# Side-chain edits in a nanobody against an IS110-like transposase domain

The target is a bacterial transposase IS110-like N-terminal domain-containing protein.

Target sequence: MNEHLLVGIDVGCHSHQVAIAESNGTLLKEFGISHNASGFNSLFSEINHYESTLKCPVIIGMEGFNGYARPLDQLIQQKGYILYNINNLKLARFKELFSGPAKTDVIVPKKIVEFMRIAPSFQGER

Starting nanobody, numbered sequentially along the chain: DVQLVESGGGLVHPGGSLRLSCAASGRTSSIKIMGWFRQAPGKDREFVAAILWNRGRRYYADSVQGRFTISRDNDKNSVYLQMNSLKPEDTAVYYCAATRKLVYYDSPEKYDYWGRGTQVTVSS

Every structure and binding outcome described here is a computed prediction, and none comes from measurement.

## Step 1: L52D and D106W

The variant carrying L52D in CDR2 and D106W in CDR3 shows far poorer predicted binding than the starting design, which remains the reference, or best design so far. Originally, binder L52 rests on target P57 and binder D106 lies against target K55. The variant cannot be placed reliably on the target, so its contacts are unknown. A carboxylate beside a nonpolar proline ring could be costly, as could a bulky indole replacing an acid near lysine, but the effects cannot be separated.

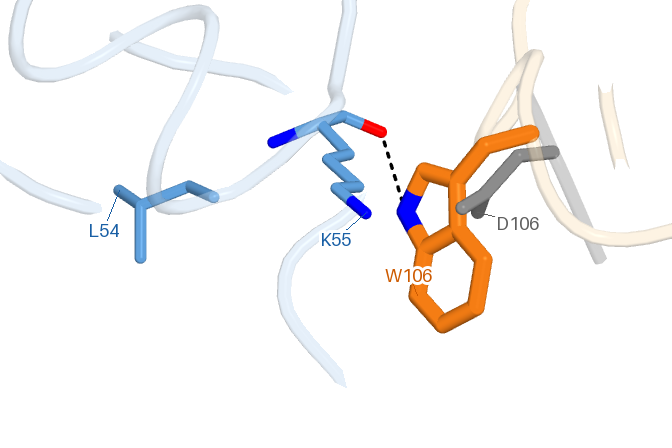
D106W beside target L54 and K55, with the old side chain in gray, the new one in orange and target residues in blue. Each close-up shows one of several predicted models, with close polar atoms joined by dashes; the text goes by what most predictions agree on, which may be fewer bonds.

## Step 2: L52T and R55K

With L52T and R55K, both in CDR2, interaction with the target is predicted to be disfavoured. The shorter threonine leaves target P57 and only grazes G80. At binder position 55, arginine lies against target Q77 and G80, whereas lysine meets G80, Y81 and I82. Since the positive charge is conserved, lost nonpolar contact at position 52 is a plausible cause, though not an isolated one. Neither edit is kept.

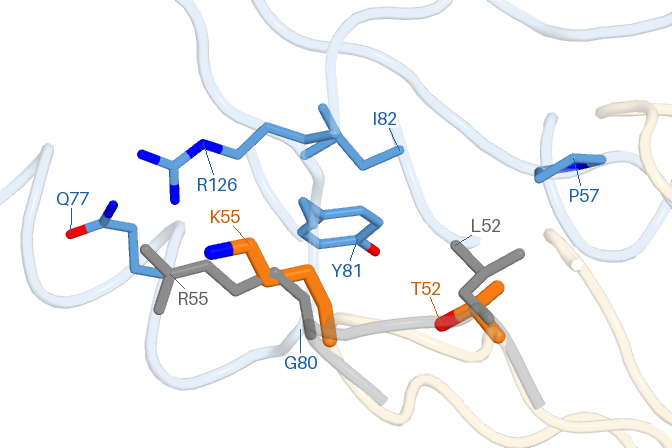
R55K and L52T with target P57, Q77, G80, Y81 and I82.

## Step 3: M34V and Y104P

The variant with M34V in CDR1 and Y104P in CDR3 is modelled as a stronger binder than the reference. Neither methionine nor valine at position 34 makes a lasting target contact. Binder Y104 touches target E3 and C56, and proline retains only E3. Elsewhere, binder R55 gains contact with target I82.

Proline may steady the loop by restricting its backbone, or valine may adjust the nanobody's internal packing, so neither can take sole credit. Both edits enter the new reference.

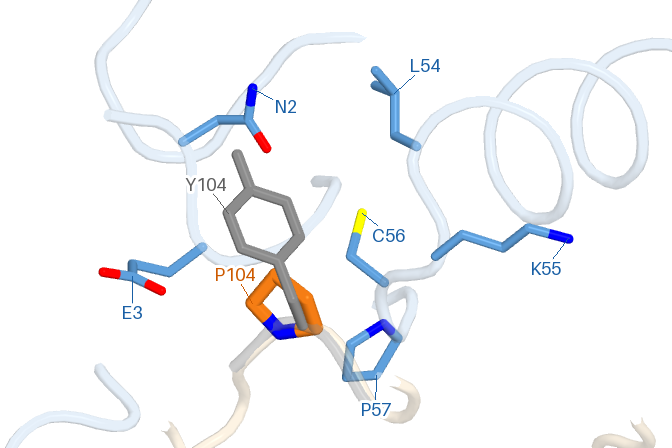
Y104P with target E3, C56 and their neighbours.

## Step 4: I33T and R57Q

Should I33T in CDR1 and R57Q in CDR2 be made, recognition of the target is expected to deteriorate sharply. Binder I33 only brushes target P57, but binder R57 is deeply engaged. It forms a salt bridge with target E51, hydrogen-bonds to N48, Y81 and the K79 backbone, and lies against G80 and Y81. Its own backbone also bonds to that of G80.

The variant has no dependable binding geometry. Disruption of the arginine network is the likelier cause, although this pair alone cannot establish it. Both edits are discarded.

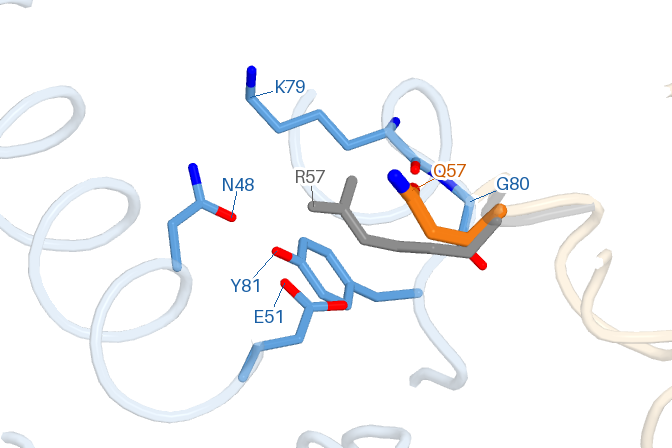
R57Q, with the variant superimposed on the earlier design's pose, near target N48, E51, K79, G80 and Y81.

## Step 5: L52I and P104T

For L52I with P104T, the prediction is binding essentially unchanged from the reference. In CDR2, isoleucine covers target P57 and I82 as leucine does. In CDR3, threonine exchanges proline's packing against target E3 for a main-chain hydrogen bond to it, and also touches target K55. These contacts may offset any lost rigidity, suggesting that proline is not essential here. The reference stands.

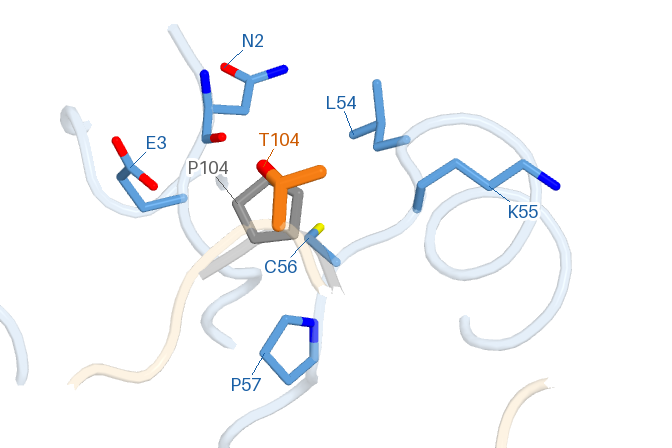
P104T with target E3, K55 and adjoining residues.

## Step 6: V103L

The V103L variant shows poorer predicted binding. In CDR3, valine skims target E3 and P57, while the longer leucine settles against E3. Its binder neighbour L102, however, stops packing against target H4, and a new salt bridge from binder R55 to target E125 evidently does not compensate. The extra bulk may shift the loop at its neighbour's expense. Valine stays.

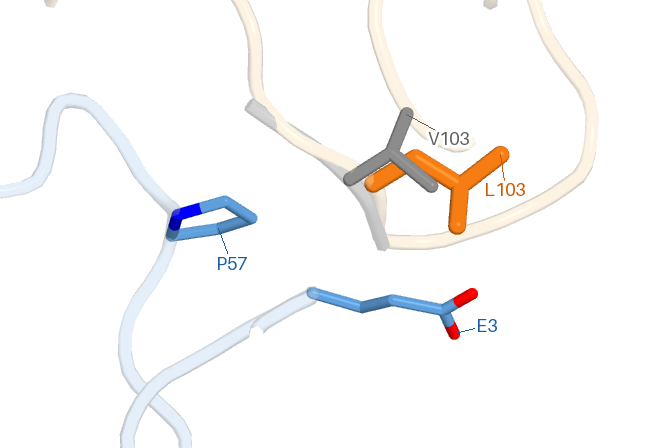
V103L with target E3 and P57.

## Step 7: R57Q

With R57Q alone, interaction is predicted to be strongly disfavoured. Again no reliable complex emerges, so this CDR2 edit suffices for a loss like that in step 4. Glutamine can donate hydrogen bonds, but it is neutral and shorter than arginine. It cannot form the salt bridge to target E51, and probably cannot span N48, K79 and Y81. The reference keeps R57.

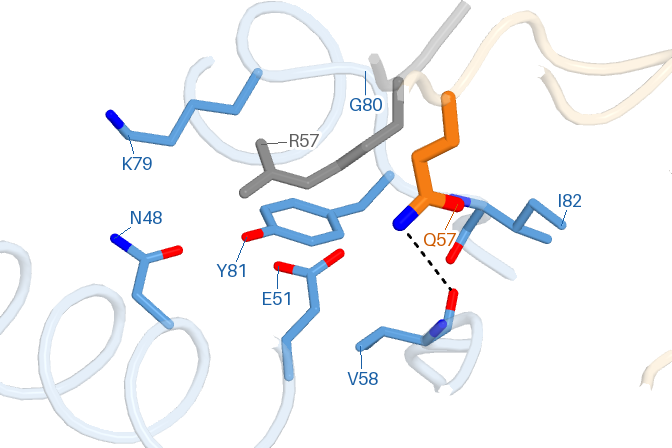
R57Q among target N48, E51, K79, G80 and Y81.

## Step 8: Y105W

The Y105W variant is scarcely different from the reference in computed binding. Tyrosine at this CDR3 position lies on the target loop at K55 and C56, with a main-chain hydrogen bond to K55. Tryptophan preserves all of this and extends to target P57. Either aromatic ring appears to cover the loop adequately, and the edit is not adopted.

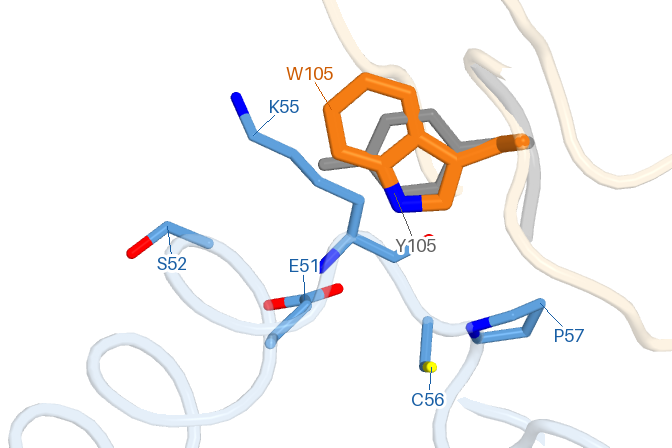
Y105W with target E51, S52, K55, C56 and P57.

## Step 9: L52I

Should L52I be made by itself, recognition is expected to continue much as before. Both isomers meet target P57 and I82, in agreement with step 5. This nonpolar patch seems indifferent to where the CDR2 side chain branches, given similar size and hydrophobicity. Leucine is retained.

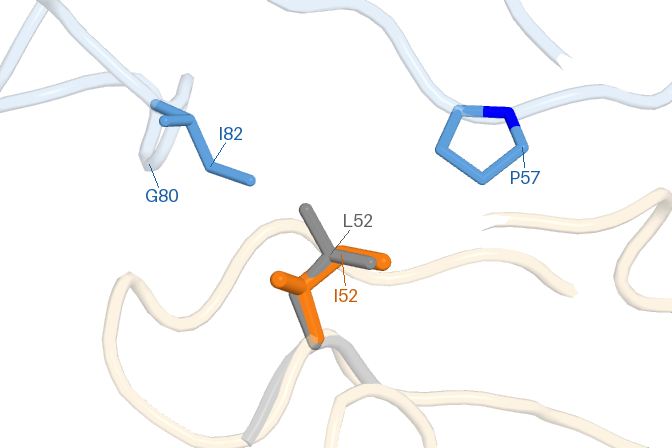
L52I with target P57, G80 and I82.

## Step 10: R100F and Y105W

For the CDR3 pair R100F and Y105W, predicted binding is about level with the reference. Binder R100 has only a glancing contact with target G124, and phenylalanine finds no consistent partner. Tryptophan keeps the tyrosine's contacts and adds target E51 and P57. Since Y105W alone is also neutral, position 100 probably contributes little. Neither edit goes forward.

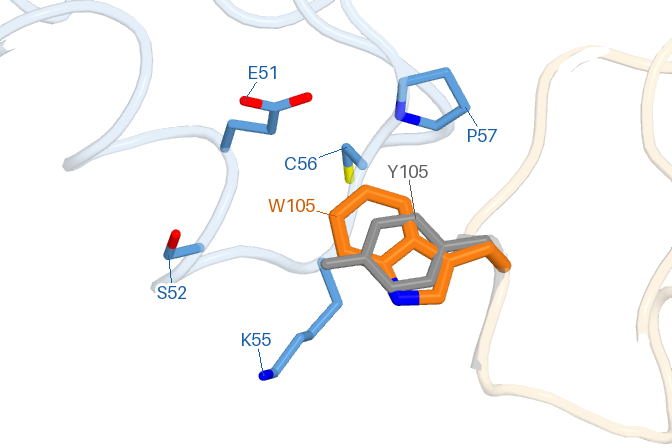
The Y105W edit of this pair, beside target E51, S52, K55, C56 and P57.

## Step 11: L102M

The L102M variant shows practically unchanged binding in the prediction. Leucine at this CDR3 position nestles among target H4, P57, I59 and I82, while its backbone hydrogen-bonds to H4. Methionine reproduces these contacts, presumably because its flexible, nonpolar chain fits the same largely hydrophobic surface. The reference keeps leucine.

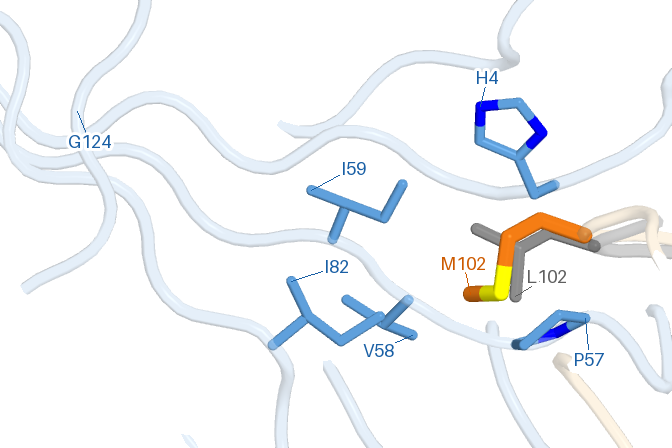
L102M among target H4, P57, I59 and I82.

## Step 12: R55T

With R55T in CDR2, interaction with the target is predicted to be favoured. In the reference, arginine lies along target G80, Y81 and I82 without a salt bridge. Threonine gives up Y81, keeps G80 and I82, and adds a hydrogen bond to the G80 backbone.

Glycine leaves its main chain accessible, and a short hydroxyl-bearing residue may exploit this at less cost in flexibility than a long, charged one. The R55T variant becomes the reference.

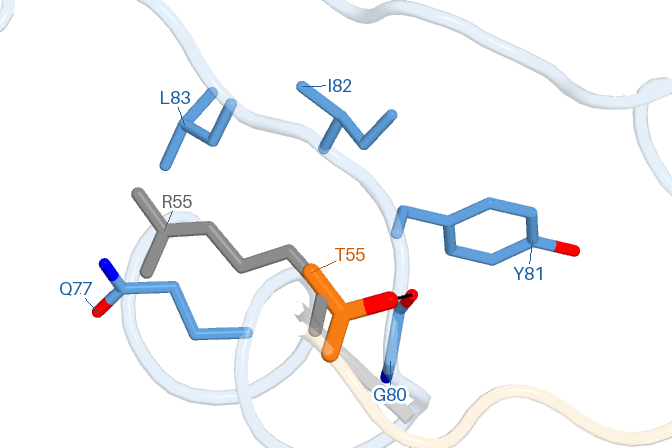
R55T with target Q77, G80, Y81, I82 and L83.

## Step 13: Y105K

The Y105K variant is modelled as a much weaker binder than the new reference. Tyrosine's packing against target K55 and C56 and its main-chain hydrogen bond give way to a faint touch on K55. The disturbance spreads beyond CDR3, as binder L52 loses target P57.

Lysine lacks the broad ring shared by tyrosine and tryptophan, and brings positive charge toward a target lysine. Either change could unseat the loop. Tyrosine stays.

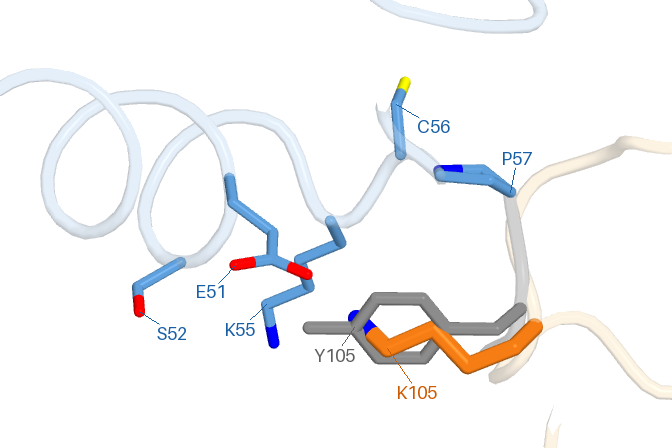
Y105K with target E51, S52, K55, C56 and P57.

## Step 14: D106K

Should D106K be made in CDR3, recognition is predicted to deteriorate. Both side chains lie against target K55, but lysine places like charges close together. Other binder contacts also disappear: L52 leaves target P57, R57 loses its hydrogen bond to target N48, and Y105 loses its main-chain bond to target K55. Local repulsion plausibly loosens the wider interface, and aspartate is retained.

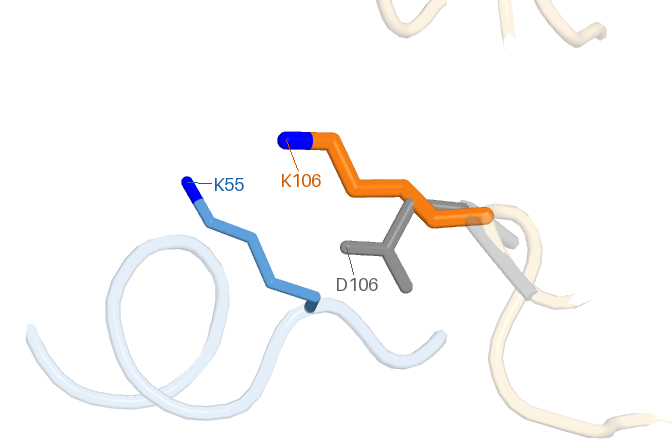
D106K beside target K55.

## Step 15: T99V and Y105W

For T99V with Y105W, both in CDR3, computed binding is about the same as in the reference. Position 99 has no persistent target contact as either threonine or valine. Tryptophan again preserves the tyrosine's interactions and reaches target E51 and P57, without evident benefit from the wider footprint. Neither edit is kept.

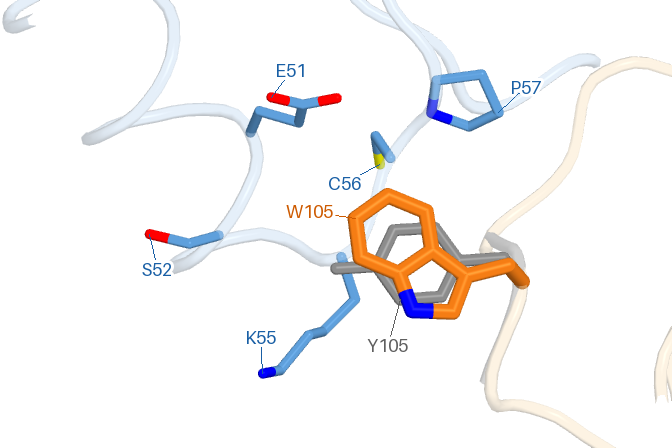
Y105W, from the variant that also carries T99V, with target E51, S52, K55, C56 and P57.

## The design with M34V, R55T and Y104P

The best design overall is the reference from step 12. It is predicted to bind far better than the starting nanobody, and its interface is modelled with confidence.

Final sequence: DVQLVESGGGLVHPGGSLRLSCAASGRTSSIKIVGWFRQAPGKDREFVAAILWNTGRRYYADSVQGRFTISRDNDKNSVYLQMNSLKPEDTAVYYCAATRKLVPYDSPEKYDYWGRGTQVTVSS

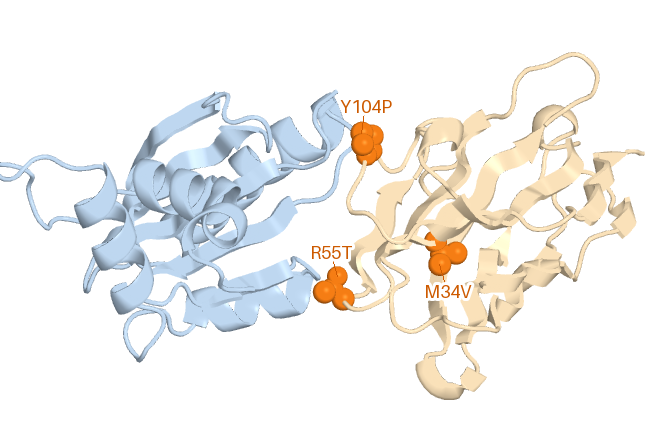
The whole final complex, with the target in pale blue, the binder in pale orange and the side chains changed by M34V, R55T and Y104P as orange spheres.

## What the target asks of a binder

In CDR2, the predictions favour arginine at position 57, linking the target's helical residues N48, E51 and K79 with its G80–Y81 loop. Binder Y59 also hydrogen-bonds to target E51, although no edit tests it. Position 55 does better with threonine, which bonds to the target backbone, than with arginine.

The target's nonpolar surface around P57 and I82 suits medium-sized hydrophobic side chains: leucine or isoleucine at binder position 52, and leucine or methionine at 102. Near target E3, the predictions favour valine over leucine at 103 and accept proline or threonine at 104, both examined with valine at 34. The target's K55–C56 loop is best met by an aromatic ring at 105 and, among the residues tried, aspartate at 106.

The predictions argue against glutamine at binder position 57, lysine at 105 or 106, and extra bulk at 103. Polar residues at 52 also look unfavourable, though that evidence comes only from paired edits. Enlarging the ring at 105 adds contact without improving predicted binding.